Antibody Fv designs against PqqA binding protein

A phenylalanine at the end of a helix marked this site on PqqA binding protein from Acetobacteraceae. Three hydrophobic side chains of the starting antibody Fv gathered around it, all from the heavy chain. The structures and binding effects described here were all computed, and none was measured.

Target sequence: MTEAPHVVAEGTVLSFARGHRLQHDRVRDVWIVQAPEKAFVVEGAAPHILRLLDGKRSVGEIIQQLAIEFSAPREVIAKDVLALLSELTEKNVLHT

Starting Fv: VH: QITLKESGPTLVKPTQTLTLTCTFSGFSLDTIGVWVSWIRQPPGKALEWLASINSFFADVYNPSLKSRLTVTKDTSKNQVVLTMTNMDPVDTATYYCARQDKRYLGYWGQGTLVTVSS VL: DIQMTQSPSSLSTSVGDRVTITCRASQDINNYLAWYQQKPGKAPKLLIYDATSLYSGVASRFSGSGSGTDFTFTISSLQPEDVATYFCQQGYDGVLTFGQGTKLEIK

Predicted starting complex, target first:
């Protein structure tokens, strides 16, 4: 039974929970999140977002960097980033 | 050389669904920072942006038309497809596809006139 | 939604004259504004981006200024080939919105 998830906001700093990490499977050319007992594939924007989690950058700093890198309005990037990071925090893949 | 070209029907009846294809060359949607956008222009009137799509982040739609619009992509064919439901005579316009970099539209197709008439 | 209001809607002036067209945003859009030129039967051409930056291959007589809500497009010395309709466009919030256009003619 997990506690109610914290609201992920632009000021939030996140890192992978114990035993979780982002990994590139070079043979299959896919990105995965390795968890203690399983791995799951991440696609689209997710690998690009998750590679920036260092436990020091805020979500807002991640959004700003991606907006520059993908030549996109900050608002478009923010929506996708917050949705992904909130989902993964609810699933205890990420924590504050 | 970057080029884009719109293709599809030029005459559509009211209530029908419009499907237009943008075929482009000289770039790939797999490139970080590249978007393809759809814009329309009724004869003699202002340009209206419809939607933008890339390979990584969510599609972006004009909020006033979002319920009628879908964009899809086939990056292996360098194509983007616009679908617009429930066409009406007021939707008569020239439809353009364009490459969007950041916030601006530097490369445009020649456009295709779509007439909506009974 | 951010609305863009251009003025004037049409303008008739002489070769060699300075031309000024303005665009007003309904809210602060920073410098995220572009100017386009469109000739009859043709797609628009990007002239100015980020309010003041000249797009590649565009003549230096074209310039832009402003930030926030008020923006100005200038042709320093009108040439015959500049007869066209000019549009501003905001790109602040991921929604692209165009002004209604200014039709420029030569007397």
């Amino acid at each position: 039974m997990t506690e109610a998830p914290h609201v992920v906001a632009e000021g939030t700093v996140l890192s992978f929970a114990r035993g979780h990490r982002l990994q590139h499977d070079r043979v299959r050319d896919v990105w995965i999140v390795q968890a203690p007992e399983k791995a799951f594939v991440v696609e689209g924007a997710a690998p690009h977002i998750l590679r920036l989690l260092d436990g020091k950058r805020s979500v807002g700093e991640i959004i700003q960097q991606l907006a520059i890198e993908f030549s996109a309005p900050r608002e478009v990037i923010a929506k996708d980033v917050l949705a992904l990071l909130s989902e993964l925090t609810e699933k205890n893949v990420l924590h504050t | 050389q970057i080029t884009l070209k719109e293709s599809g029907p030029t005459l559509v009846k009211p209530t029908q669904t419009l499907t237009l294809t943008c075929t482009f060359s000289g770039f790939s949607l797999d490139t970080i920072g590249v978007w393809v956008s759809w814009i329309r222009q009724p004869p003699g009137k202002a340009l209206e942006w419809l939607a933008s799509i890339n390979s990584f982040f969510a599609d972006v739609y004009n909020p006033s038309l979002k319920s009628r619009l879908t964009v899809t992509k086939d990056t292996s064919k360098n194509q983007v497809v616009l679908t617009m439901t429930n066409m009406d005579p007021v939707d008569t316009a020239t439809y353009y596809c364009a490459r969007q970099d950041k916030r601006y539209l530097g490369y445009w197709g020649q456009g295709t006139l779509v007439t909506v008439s009974s | 939604d951010i609305q863009m209001t251009q003025s004037p809607s049409s303008l008739s002036t002489s070769v060699g004259d300075r031309v000024t067209i303005t665009c007003r945003a309904s809210q602060d859009i920073n410098n995220y504004l572009a100017w386009y030129q469109q000739k009859p039967g043709k797609a628009p051409k990007l002239l100015i981006y980020d309010a003041t930056s000249l797009y590649s291959g565009v003549a230096s007589r074209f310039s832009g200024s402003g930030s926030g809500t008020d923006f100005t497009f200038t042709i320093s010395s009108l040439q015959p080939e500049d007869v066209a309709t000019y549009f501003c466009q905001q790109g602040y919030d991921g929604v692209l919105t165009f002004g209604q256009g200014t039709k420029l003619e030569i007397k």

Numbering runs sequentially along each chain, without an antibody scheme, and binder residues are marked heavy or light. The phenylalanine was target F70, followed by a loop carrying S71, A72 and P73 and a helix carrying V76, I77 and D80. Each design was made from and compared with the current lead, initially the starting Fv.

Design 1. Heavy G33L replaced a CDR-H1 glycine that grazed target E69, F70 and S71. The mutation was predicted to weaken binding greatly. The complex could not be modelled reliably, so the new contacts were unknown, but a glycine this close to the target may have left no room for a side chain.

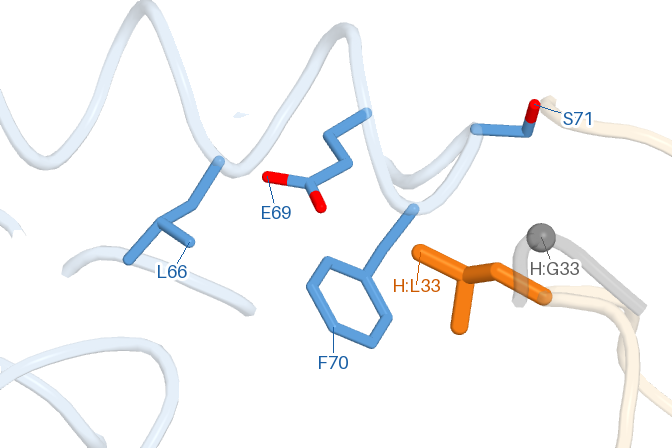
Heavy G33L laid onto the earlier pose near target E69, F70 and S71, with the old residue gray, the new side chain orange and target residues blue. These views use one predicted model apiece and draw its polar contacts as dashes; the discussion ignores those that don't recur across predictions.

Design 2. Heavy I32F/G33D changed two CDR-H1 neighbours: the isoleucine rested against target E69 and F70, and the glycine lightly touched these and S71. Together they were predicted to weaken binding sharply. No dependable pose emerged. Crowding, or an aspartate placed near the acidic target E69, could have been responsible.

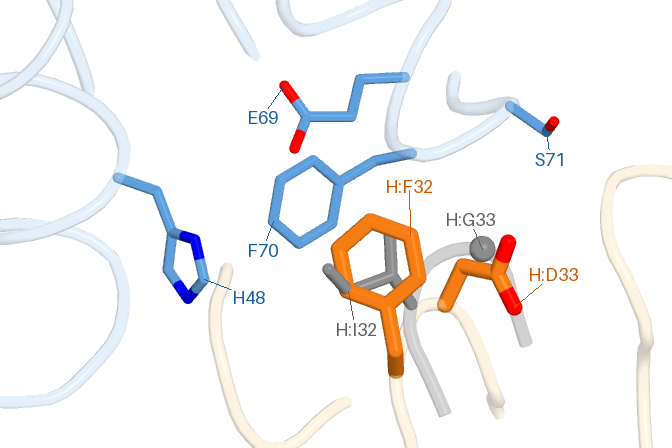
Heavy I32F/G33D beside target H48, E69, F70 and S71.

Design 3. Heavy G33D/F57L paired the same glycine substitution with a change in CDR-H2, where the phenylalanine lay against target A45, F70, I77 and D80. A large weakening of binding was predicted. The placement of the Fv was uncertain. Leucine may have underfilled the hydrophobic pocket, but its effect could not be separated from that of the aspartate.

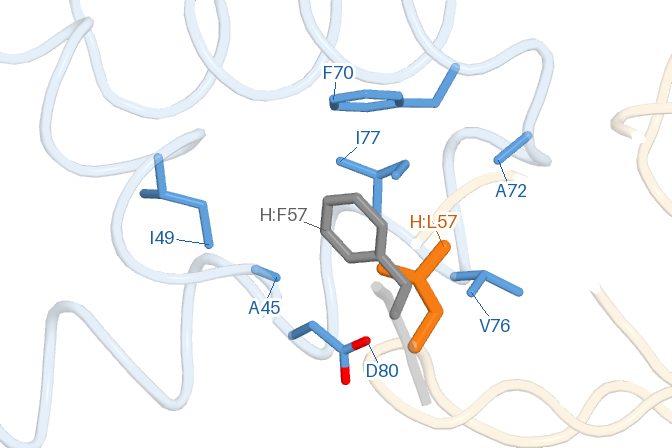
Heavy F57L among target A45, I49, F70, I77 and D80.

Design 4. Heavy F56M/light G94P altered a CDR-H2 ring that leaned on target H48 and F70, and a CDR-L3 glycine that skimmed target P73 and V76. This pair was predicted to weaken binding severely. Without a trustworthy pose, the loss of a flat aromatic surface and a proline-induced change in loop shape both remained possible causes.

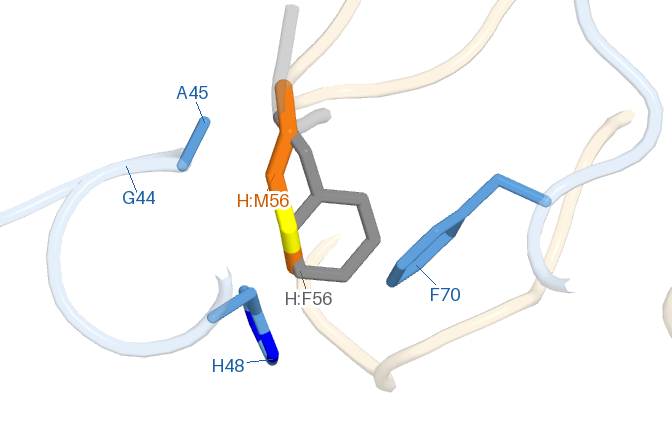
Heavy F56M with target G44, A45, H48 and F70.

Design 5. Heavy A58S/light D93Q changed a CDR-H2 alanine whose backbone hydrogen-bonded to target D80, and a CDR-L3 aspartate in marginal contact with target P73 and E75. The mutations were predicted to strengthen binding greatly, and the design became the current lead. Heavy S58 kept the backbone bond and added a side-chain hydrogen bond to target D80, while light Q93 settled against target E75. A small hydroxyl suits a carboxylate, and a neutral amide would relieve repulsion between two acids, so either change could have helped.

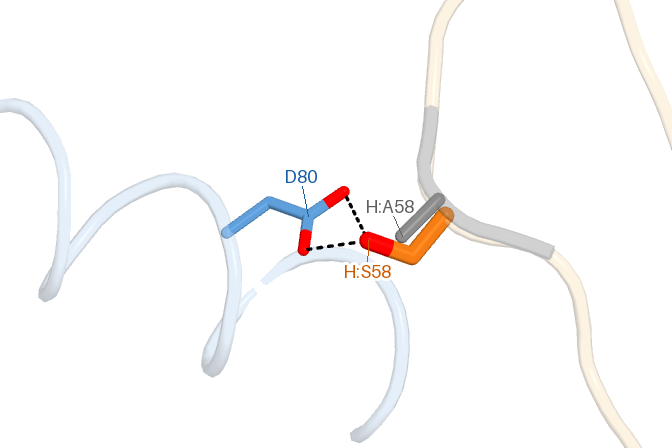
Heavy A58S next to target D80.

Design 6. Heavy G33I/S58F put bulky side chains in place of the glycine near target F70 and the serine bonded twice to target D80. It was predicted to weaken binding by a wide margin. No reliable complex was obtained. Phenylalanine lacks the serine's hydroxyl, and isoleucine may have crowded the target, as suspected for the other replacements of heavy G33.

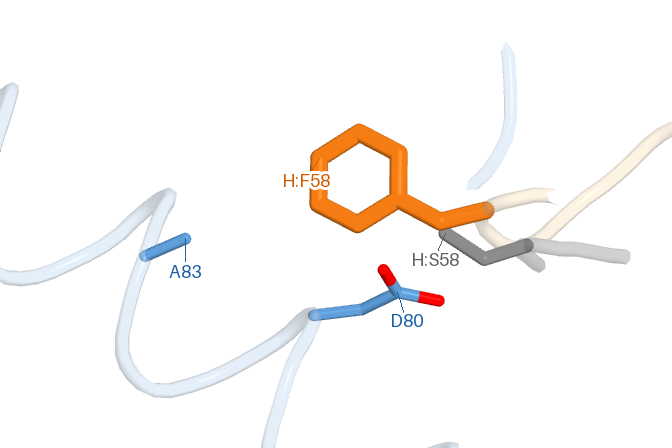
Heavy S58F near target D80 and A83.

Design 7. Heavy K102N shortened a CDR-H3 lysine that lay against target S71. This single mutation was predicted to strengthen binding and was carried forward. The asparagine kept the packing and made a backbone-to-backbone hydrogen bond with target S71, one seen in the starting Fv but absent from design 5. The shorter, neutral side chain may have helped the two loops align.

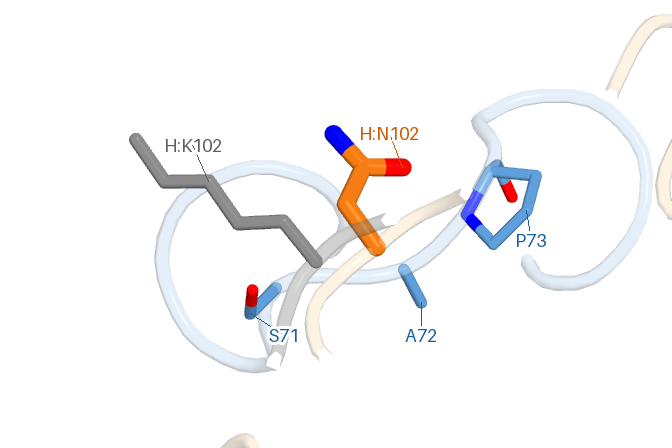
Heavy K102N alongside target S71, A72 and P73.

Design 8. Heavy D59P/Q100R replaced residues in CDR-H2 and CDR-H3, neither of which touched the target consistently. The pair was predicted to strengthen binding, and both mutations entered the current lead. Heavy R100 hydrogen-bonded to the backbone of target S71, and heavy P59 brushed target V76. Heavy F57 gained contacts with target I49 and L66, and heavy V60 with target P73, although heavy N102 lost its backbone bond and packing with target S71. Arginine's reach and a stiffer CDR-H2 were both plausible contributors.

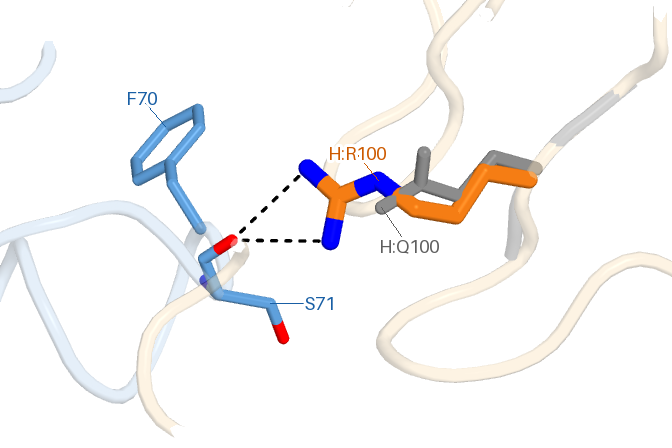
Heavy Q100R near target F70 and S71, with the old binder laid onto the new pose.

Design 9. Heavy I32P removed a CDR-H1 side chain that contacted target H48, E69 and F70. Predicted binding was essentially unchanged, and the current lead stayed. The proline made no lasting contact with the target, suggesting that the isoleucine's packing contributed little or that a more rigid loop offset its loss.

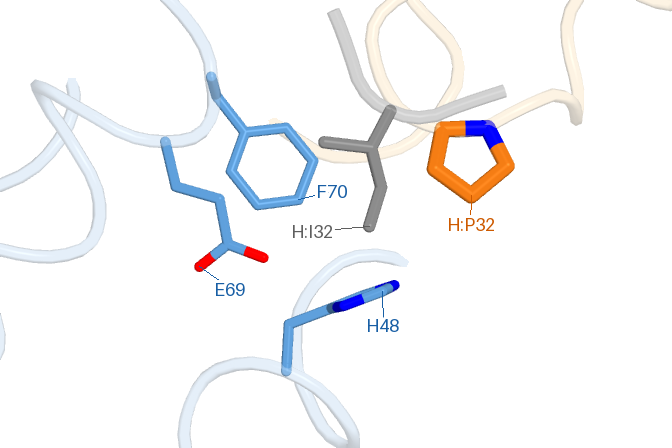
Heavy I32P with target H48, E69 and F70.

Design 10. Heavy W35L/F57W changed two aromatics. The CDR-H1 tryptophan had hydrogen-bonded to the backbone of target F70 and touched A72, while the phenylalanine sat among target A45, I49, L66, F70, I77 and D80. The combination was predicted to weaken binding greatly. Heavy L35 made no steady contact, and heavy V60 lost target V76, whereas heavy W57 kept the pocket contacts and added target V81. The missing hydrogen bond or an oversized ring may have outweighed the added contact.

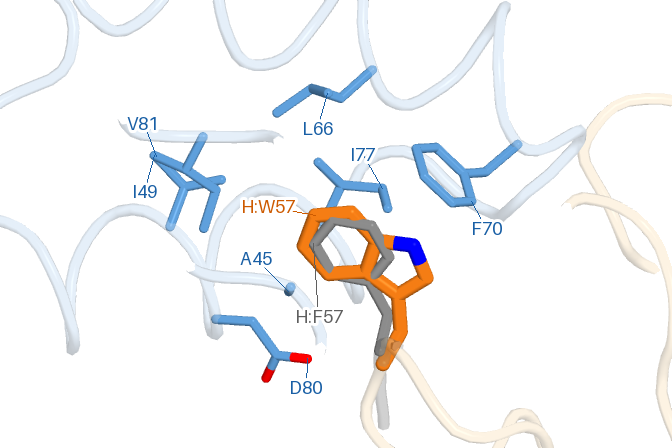
Heavy F57W among target A45, I49, L66, F70, I77, D80 and V81.

Design 11. Heavy S58K/light Q93F replaced the serine bonded to target D80 and a glutamine that by then only grazed target S71, A72 and P73. Binding was predicted to weaken markedly. The lysine kept the backbone bond, packed against target D80 and formed a salt bridge with it. Light F93 scarcely reached the target, and heavy F57 lost contact with target I49. A flexible salt bridge may have been a poor substitute for serine's compact hydrogen bond, though the light-chain mutation could also have mattered.

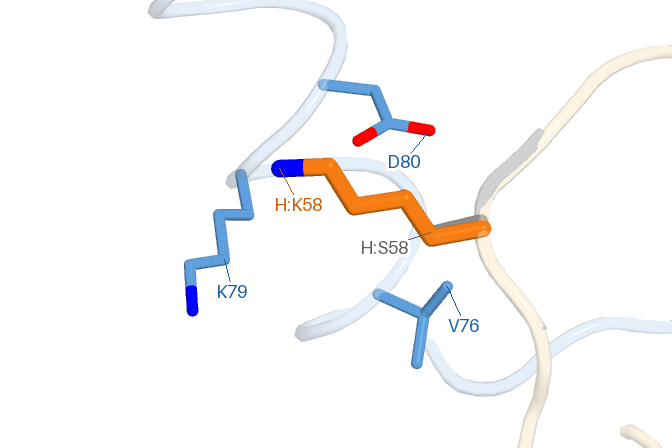
Heavy S58K beside target V76, K79 and D80.

Design 12. Heavy I32R/F57V/P59E changed the isoleucine lying on target H48, E69 and F70, the pocket-filling phenylalanine, and the proline at the edge of target V76. The three were predicted to weaken binding steeply. Heavy R32 formed a salt bridge with target E69 and touched F70, and heavy E59 stayed peripheral. Heavy V57 reached only target F70 and I77. A partly emptied pocket was a likely cause, although it was not tested alone.

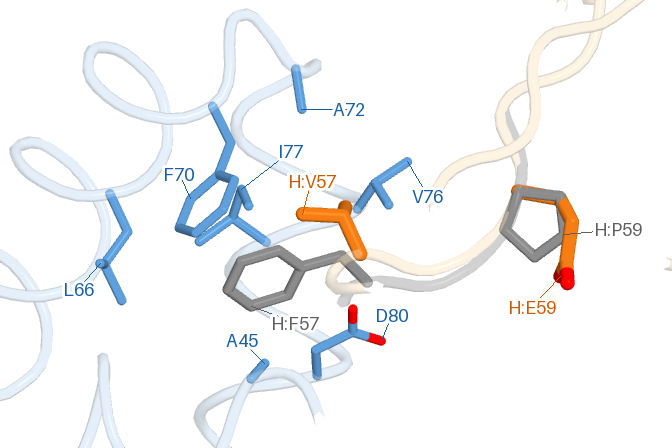
Heavy F57V/P59E with target A45, L66, F70, V76, I77 and D80.

Design 13. Heavy R100E/N102Y altered two CDR-H3 residues that hydrogen-bonded to target S71, the arginine to its backbone. The prediction was a large weakening of binding. Heavy E100 lost steady contact and heavy Y102 merely packed against target S71, although heavy W35 gained a bond to that residue's backbone. Glutamate cannot stand in for arginine as a hydrogen-bond donor, and the loss of both CDR-H3 bonds probably mattered.

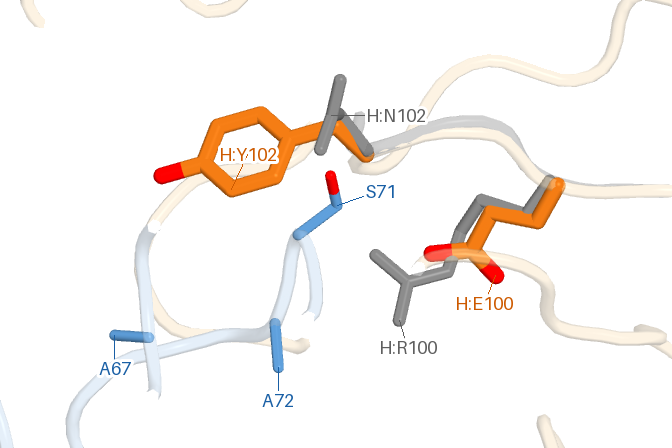
Heavy R100E/N102Y near target A67, S71 and A72, with the old binder laid onto the new pose.

Design 14. Heavy F57G/R100Y removed the ring from the pocket beside target F70 and replaced the arginine bonded to the target S71 backbone. These mutations were predicted to weaken binding severely. There was no credible pose to inspect, but glycine would have left the pocket empty, and tyrosine may not have reproduced the arginine's bond.

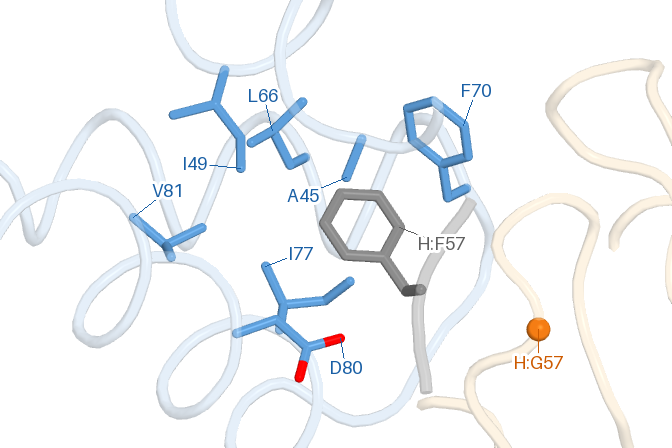
Heavy F57G laid onto the earlier pose among target A45, I49, L66, F70, I77 and D80.

Design 15. Heavy F56L/N102P replaced the ring resting on target G44, H48 and F70 and the asparagine hydrogen-bonded to target S71. The pair was predicted to weaken binding greatly. Heavy L56 kept those neighbours and added target A45, while heavy P102 touched target S71 without a hydrogen bond. Heavy R100 and R103 gained bonds to target S71 and the I68 backbone, respectively, but heavy I32 lost target E69 and F70, and heavy F57 lost target I49. These mixed changes did not clearly explain so large an effect.

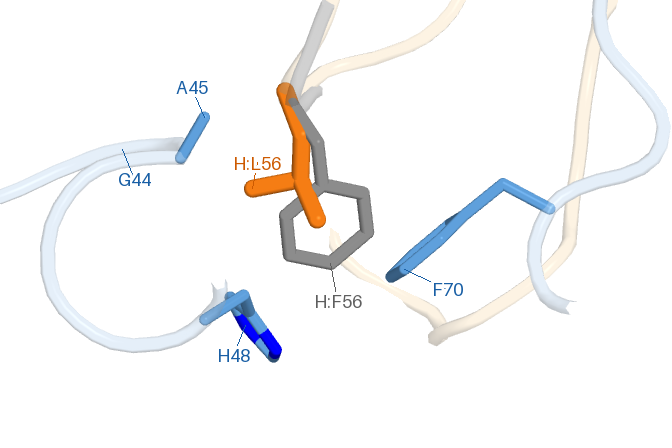
Heavy F56L beside target G44, A45, H48 and F70.

Design 16. Heavy W35Y/heavy S55G/light N30S changed the tryptophan that bonded to the target F70 backbone and touched A72, a CDR-H2 serine that grazed target G44, and a CDR-L1 asparagine with no regular target contact. The set was predicted to strengthen binding, making this the current lead. Heavy Y35 kept the hydrogen bond but lost target A72, heavy G55 remained marginal, and light S30 still made no steady contact. Heavy F56 gained packing against target A45, perhaps because the adjacent glycine let the loop adjust, but no mutation could be credited individually.

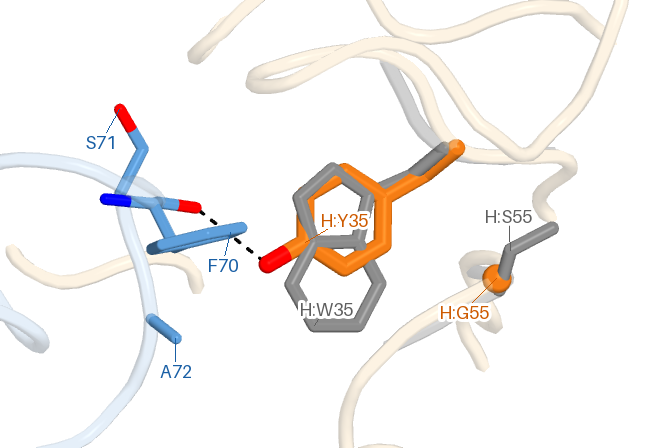
Heavy W35Y/S55G with target F70, S71 and A72.

Design 16 was the best overall and was predicted, with a confidently modelled interface, to bind far more strongly than the starting Fv. It carried heavy W35Y/S55G/A58S/D59P/Q100R/K102N and light N30S/D93Q.

Final Fv: VH: QITLKESGPTLVKPTQTLTLTCTFSGFSLDTIGVYVSWIRQPPGKALEWLASINGFFSPVYNPSLKSRLTVTKDTSKNQVVLTMTNMDPVDTATYYCARRDNRYLGYWGQGTLVTVSS VL: DIQMTQSPSSLSTSVGDRVTITCRASQDISNYLAWYQQKPGKAPKLLIYDATSLYSGVASRFSGSGSGTDFTFTISSLQPEDVATYFCQQGYQGVLTFGQGTKLEIK

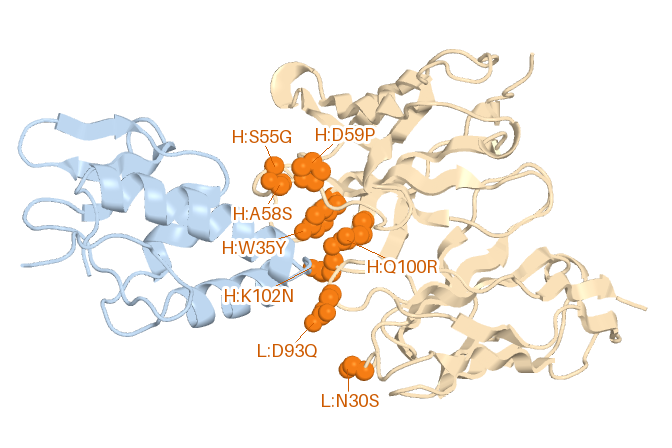
The final complex, with the target pale blue, the binder pale orange and side chains that differ from the start as orange spheres.

The predictions favored a binder with two phenylalanines against target F70: heavy F57 in the pocket lined by target A45, I49 and I77, and heavy F56 over target G44, A45 and H48, its backbone bonded to that of A45. Around them, they favored hydrogen-bond donors of the right reach: serine at heavy 58 for target D80, arginine at heavy 100 for the target S71 backbone, and tyrosine or tryptophan at heavy 35 for the target F70 backbone. Asparagine was preferred to lysine at heavy 102, heavy 32 tolerated proline, and removing the acids at heavy 59 and light 93 accompanied predicted gains.

The predictions disfavored a side chain at heavy 33, smaller or larger residues at heavy 57, non-aromatic residues at heavy 35 or 56, bulk at heavy 58, and replacement of heavy R100 or N102. Apart from heavy G33L, these warnings came from combined mutations, so each position's share remained uncertain.